Client: The target is a DUF736 domain-containing protein from Bradyrhizobium, possibly just one domain of it: MATIGNFTVNGNGFVGTVKTLALGTVKTKIVPAERTSDKAPDYRIFAGANIEFGAMWKKKSQDTGREYHSVKLDDPSFPAPIYATLVEVDGEEGHSLIWSRPSRD

The starting binder is a nanobody: QVQLQESGGGLVQAGGSLRLSCAASGSISSFDFVGWYRQAPGKQRELVAVINGRGIDYADSVKGRFTISRDNAKNTVYLQMDSLRPEDTAVYYCNADSLTNVDLDYWGQGTQVTVSS

Predicted complex (target, then binder):
């Protein structure tokens, strides 16, 4: 599990950074999207002003009923998509983007 | 409109330190990002350090050597540069930016930092 980004609420979306060893630090905005279907993302994710490289969905946990934000980042330069969760930081303003390496037992 | 003015650049020997300042003509607390970029001759401009809300990020090449800070009451952003290397030689630019409003992207004129071996 790793924090790979930090975001602040900005209007109806989020603004912050994504940081990985390969990407470095990338200024990132998460912008509300017009929903066209139940499967369409609720947000689109951009590097800088205009380079889309991800999407985010509001989801509801079947176990707890709580909403969470599921994130997919993908770009032709990535060897595989990056899947993460955007979570509110307890006791602080802001949200963290949390990535986990899948476990193999 | 906000104007940004850098100061504190100069010539320094490797291993030395400099402190850059960026004075803003207006409030910087309302921008999504305030930070520093640099551009060496023949290279693309690169991010050095950025503040976003409470978050701070550094380029890997400067992490542990450089420290960004700001004073919102003085509308000033600082870059403390320690353990300087010849590879840090560049023009350093202050930036205040709002990604959600592309018309709010302001740059200073830059200050030269030269690190001699």
């Amino acid at each position: 599990m790793a924090t790979i980004g930090n975001f602040t609420v900005n209007g109806n979306g989020f603004v912050g950074t994504v940081k990985t060893l390969a990407l470095g630090t990338v200024k990132t905005k998460i912008v509300p999207a017009e929903r066209t279907s139940d499967k369409a993302p609720d947000y689109r994710i951009f590097a800088g002003a205009n380079i889309e490289f991800g999407a985010m969905w509001k989801k509801k946990s079947q176990d707890t009923g709580r909403e969470y934000h599921s994130v997919k980042l993908d770009d032709p330069s990535f060897p595989a998509p990056i899947y993460a969760t955007l979570v509110e930081v307890d006791g602080e303003e802001g949200h963290s983007l949390i990535w986990s390496r899948p476990s193999r037992d | 409109q906000v104007q940004l003015q850098e100061s504190g650049g100069g010539l320094v020997q490797a291993g030395g330190s400099l402190r850059l300042s960026c004075a803003a003509s207006g409030s910087i607390s309302s921008f999504d990002f305030v930070g520093w970029y640099r551009q060496a001759p023949g290279k693309q401009r690169e991010l050095v350090a950025v503040i976003n809300g409470r978050g701070i990020d550094y380029a890997d090449s400067v992490k542990g050597r450089f420290t960004i800070s700001r004073d919102n009451a003085k509308n000033t952003v600082y870059l403390q540069m320690d353990s300087l290397r010849p590879e840090d030689t560049a023009v350093y630019y202050c930036n205040a930016d709002s990604l959600t409003n592309v018309d709010l992207d302001y740059w200073g004129q830059g200050t030269q930092v030269t690190v001699s071996s």

How does it sit?

Consultant: Every structure and binding effect here is computed, with none measured in a laboratory. Numbering runs sequentially along each chain, not by an antibody scheme.

The nanobody lies across the target's strands. Its CDR3 residues N95, D97 and L99, CDR1 residue F33 and framework residue Y37 surround target K27. Binder D32 and T100 hydrogen-bond to target N10, while binder D57, Y58 and D60 meet target T17 and K19.

Client: Take F33L+R54A+S98T. Binder F33 rests on target V15, G16 and K27, R54 in CDR2 pairs with target E92, and S98 has no stable partner. Is this variant harmful or helpful to the complex?

Consultant: Helpful, by prediction, so it becomes the current lead. The nanobody shifts: L33 meets target V15, K27 and K29, T98 makes a backbone hydrogen bond with K29, and A54 grazes target T8. Binder L47 and V50 now press against K27, while Y37 loses its hydrogen bond there. The new seating may suit these lysines better, but no single swap can take the credit.

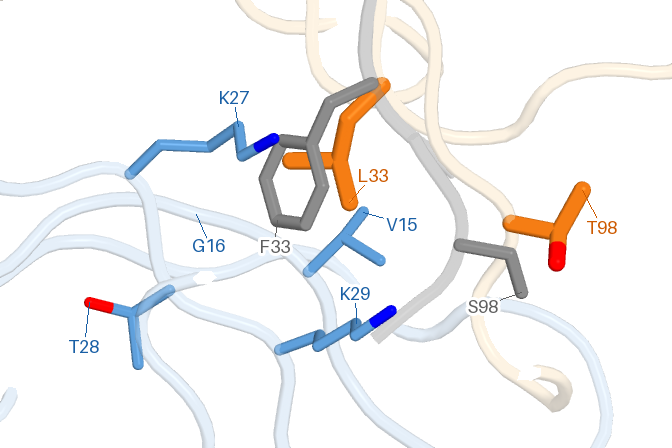
F33L and S98T near target V15, K27 and K29, with the old binder laid onto the new pose, old side chains gray, new ones orange and target residues blue. Each close-up shows one of several predicted models, with close polar atoms joined by dashes; the description keeps to bonds found in a majority of the models.

Client: Binder L99 now nestles against target N10, G13 and V31. Estimate whether L99N improves, impairs, or maintains binding.

Consultant: Likely impairs, severely. No reliable pose emerges. Asparagine is similar in size but polar, which suggests that this patch needs leucine's hydrophobic surface.

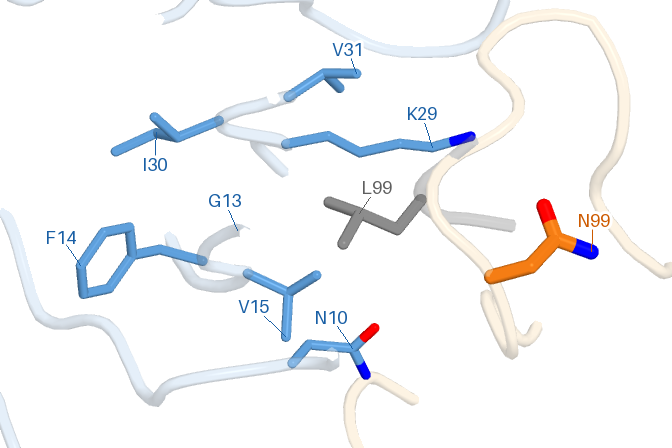
L99N near target N10, G13 and V31.

Client: Binder L104, in CDR3, only brushes target A49. Does L104Y help or hurt?

Consultant: It is predicted to help, and joins the current lead. Tyrosine also only brushes A49, so the contacts don't explain the gain.

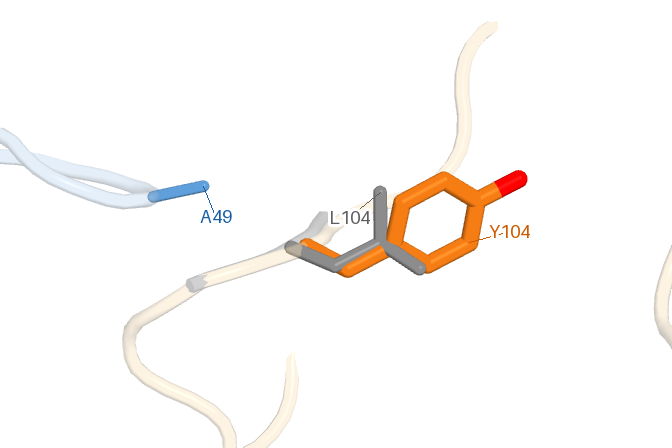
L104Y beside target A49.

Client: Binder L33 touches target V15, K27 and K29, while T98 and N101 make backbone hydrogen bonds with K29. Will L33F+T98S+N101D let the binder engage more strongly?

Consultant: No, far less strongly in the prediction, with no dependable pose. Undoing two earlier swaps may disturb the seating around K29, though the new aspartate could also be responsible.

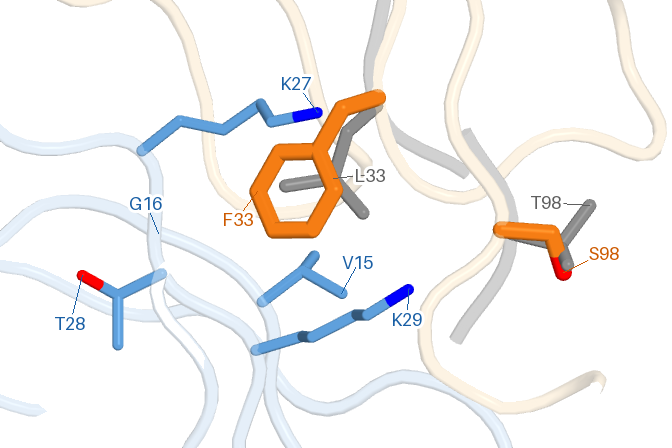
L33F and T98S, laid onto the earlier pose, near target V15, K27 and K29.

Client: Binder N95 hydrogen-bonds to target K27, D97 forms salt bridges with K27 and K29, and Y104 skims target A49. Is the effect of N95T+D97Q+Y104W on affinity positive, negative, or null?

Consultant: Strongly negative, as modelled, and the placement becomes uncertain. Removing the negative charge between two lysines is a plausible cause, but D97Q isn't isolated here.

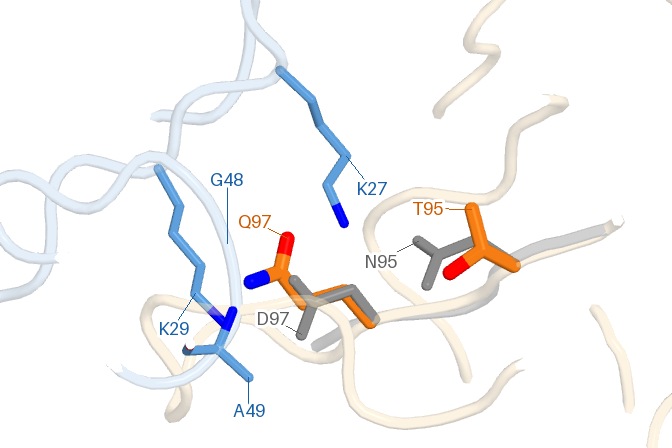
D97Q and N95T, laid onto the earlier pose, near target K27 and K29.

Client: Binder D57, in CDR2, hydrogen-bonds to target T17 and pairs with target K19. If the binder carried D57Q, would binding get stronger?

Consultant: No, it is expected to weaken sharply, with no trustworthy pose. Glutamine can still hydrogen-bond, but it is longer and neutral, so reach, charge or both probably matter.

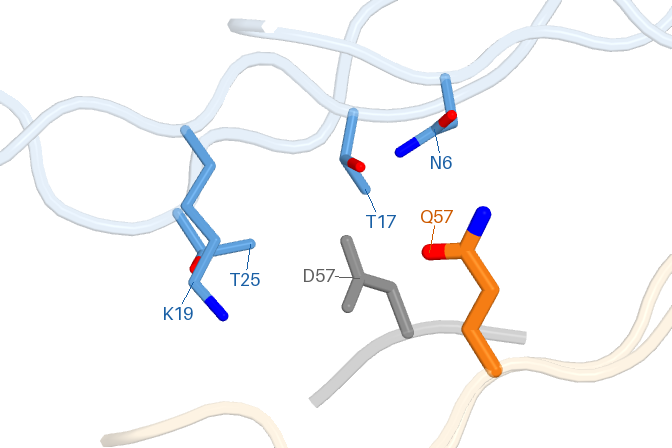
D57Q near target T17, K19 and T25.

Client: Binder N52, also in CDR2, leans on target V15. Is N52D harmful or helpful?

Consultant: Very harmful, according to the prediction, even though D52 keeps that contact and adds a hydrogen bond to target T8. The shape hardly changes, so the cost may lie in partly burying a charge beside valine.

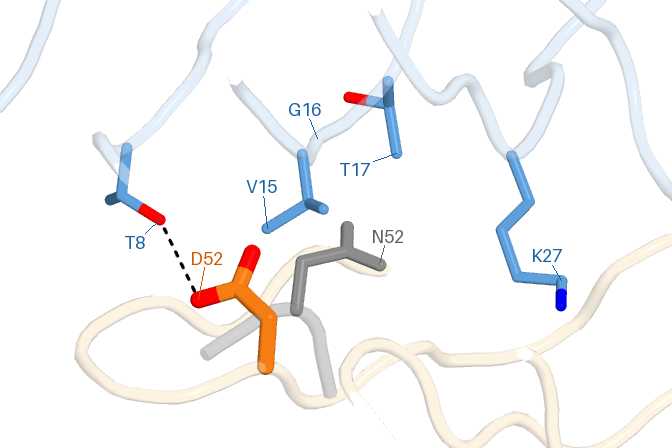
N52D near target T8 and V15.

Client: Binder T98 has its backbone hydrogen bond with target K29. Estimate whether T98M improves, impairs, or maintains binding.

Consultant: Likely impairs. The bond survives, but binder L33 loses touch with K29. Compact, branched threonine may support the local loop shape better than long, flexible methionine.

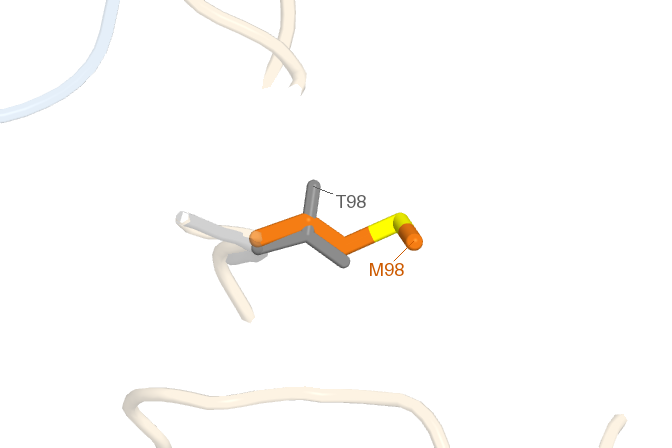
T98M, with no target residue close enough to draw.

Client: Binder G53 has no steady partner, L99 sits against target N10, G13 and V31, and D103 grazes target A49 and N50. Does G53S+L99K+D103T help or hurt?

Consultant: It hurts predicted binding. The nanobody moves, with S53 hydrogen-bonding to target E93, K99 pairing backbones with target G11, and T103 touching V31. Other contacts appear too, but binder L33 leaves target K29 and binder V50 leaves target K27. The new polar contacts may not repay the lost packing.

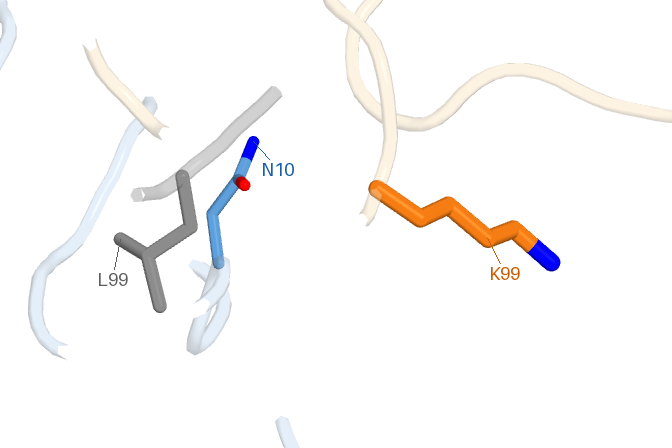
L99K near target N10, with the old binder laid onto the new pose.

Client: Binder T100 has no lasting target contact in the current lead. Will T100S let the binder engage more strongly?

Consultant: No, about as strongly, as computed. Serine finds no partner either, so the missing methyl group probably matters little. The current lead keeps threonine.

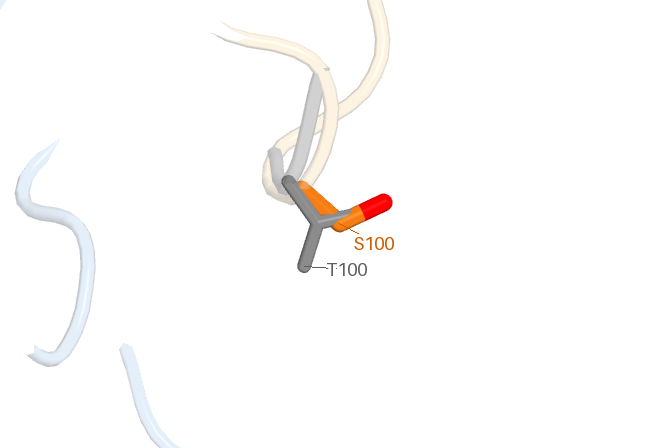
T100S, with no target residue near enough to show.

Client: Binder D97 bridges target K27 and K29, while D103 and Y104 lightly touch the target loop around A49. Is the effect of D97T+D103L+Y104I on affinity positive, negative, or null?

Consultant: The predicted effect is heavily negative, and no convincing pose remains. Losing the salt bridges is again a suspect, although this variant also removes another acid and the favorable tyrosine.

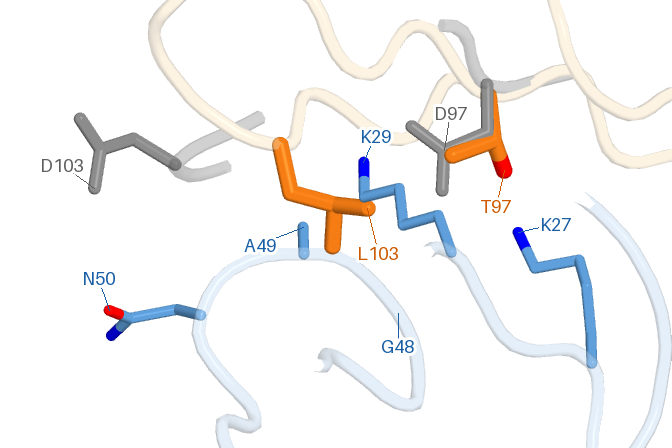
D103L and D97T, laid onto the earlier pose, near target K27, K29, A49 and N50.

Client: Binder D32, in CDR1, lies against target N10 and hydrogen-bonds to it. With D32E, would binding get stronger?

Consultant: No, it is predicted to weaken instead. E32 touches N10 without the hydrogen bond, and binder K63 comes near the like charge of target K19. The extra methylene probably carries the carboxylate out of position.

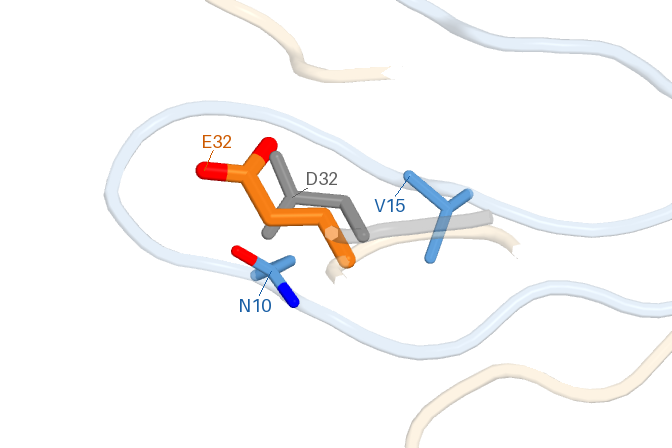
D32E near target N10 and V15.

Client: Binder D57 holds target T17 and K19, and T98 bonds with target K29. Binder V102 touches target V31 and F46 and pairs backbones with target N50. Is D57N+T98G+V102A harmful or helpful?

Consultant: Very harmful in the model, which cannot place the binder reliably. Lost charge, a floppier loop and reduced hydrophobic contact could each contribute.

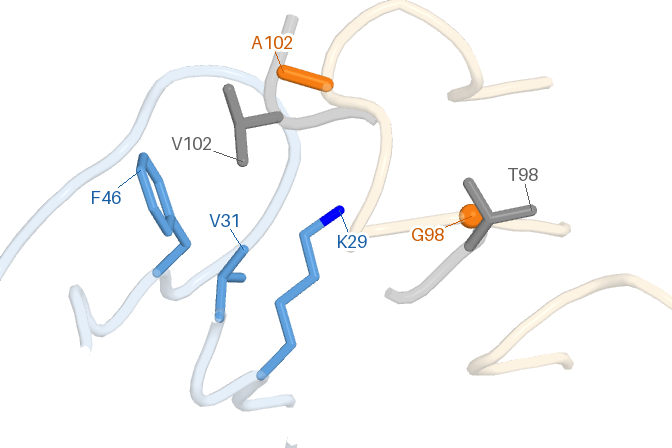
V102A and T98G, laid onto the earlier pose, near target K29, V31 and F46.

Client: Return to binder N52, against target V15. Estimate whether N52S improves, impairs, or maintains binding.

Consultant: Likely improves, and the swap enters the current lead. S52 keeps the V15 contact, binder A54 settles against target F7 and T8, and binder L47 reaches target V26. A smaller, neutral side chain may let CDR2 sit closer without the charge that aspartate brings.

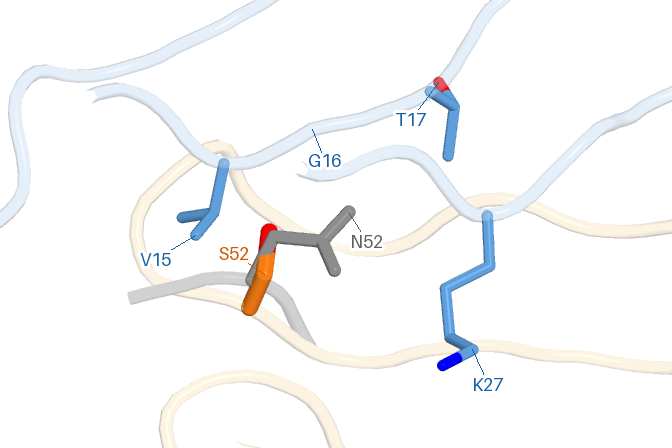
N52S near target V15, G16 and T17.

Client: Binder V50 rests on target K27, A59 just reaches target T25, and D97 pairs with K27 and K29. Does V50S+A59G+D97S help or hurt?

Consultant: It is expected to hurt greatly, leaving no credible pose. Target K27 would lose both a nonpolar neighbor and its charge partner, though the swaps' effects can't be separated.

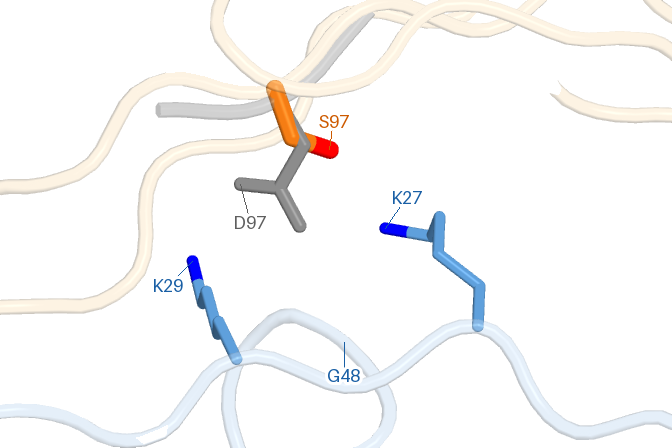
D97S, laid onto the earlier pose, near target K27 and K29.

Client: Binder D57 still bonds with target T17 and K19, and also touches target T25. Will D57T let the binder engage more strongly?

Consultant: No, much less strongly by prediction, with the pose unresolved. Short threonine fares badly just as longer glutamine does, which points to the missing negative charge beside K19.

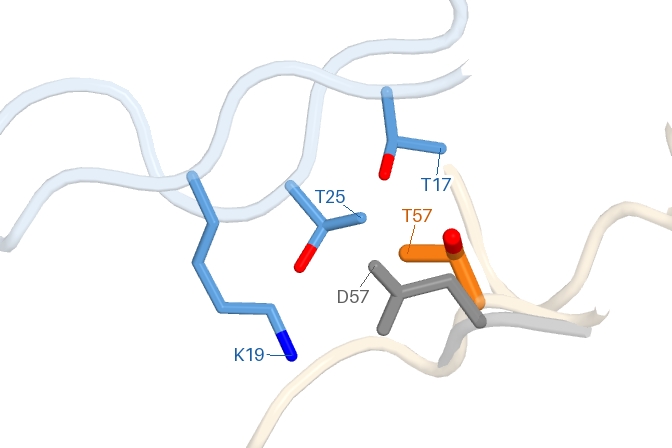
D57T, laid onto the earlier pose, near target T17, K19 and T25.

Client: Which design comes out best overall?

Consultant: The one carrying F33L+N52S+R54A+S98T+L104Y. It is predicted to bind far better than the start, with a confidently modelled interface: QVQLQESGGGLVQAGGSLRLSCAASGSISSFDLVGWYRQAPGKQRELVAVISGAGIDYADSVKGRFTISRDNAKNTVYLQMDSLRPEDTAVYYCNADTLTNVDYDYWGQGTQVTVSS

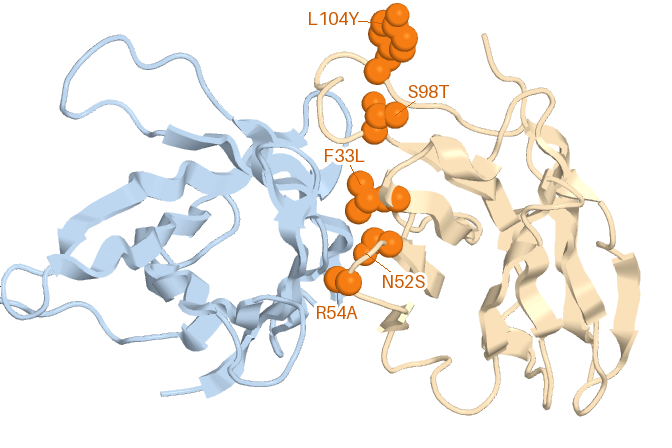
The whole final complex, with the target pale blue, the binder pale orange and side chains that differ from the start as orange spheres.

Client: What does this target want from a binder?

Consultant: The predictions favor acids placed precisely against the target's lysines. Binder D57, facing target K19 and T17, has the clearest support. Binder D97, between target K27 and K29, also looks important, although it only ever changes alongside other residues. At binder position 32, aspartate suits target N10 better than glutamate.

They also favor nonpolar packing around those charges. Binder L33, L47 and V50 lie against target K27, whose long hydrocarbon stem suits such neighbors, while binder L99 and V102 flank target V31. Small, neutral serine is preferred at binder position 52, threonine over methionine at 98, and tyrosine over leucine at 104, the last for unclear reasons. Position 100 tolerates serine.

The predictions argue against neutralizing binder D57, putting an acid at 52, or making 99 polar. An added hydrogen bond is no guarantee of a gain if it comes with a misplaced charge or lost packing.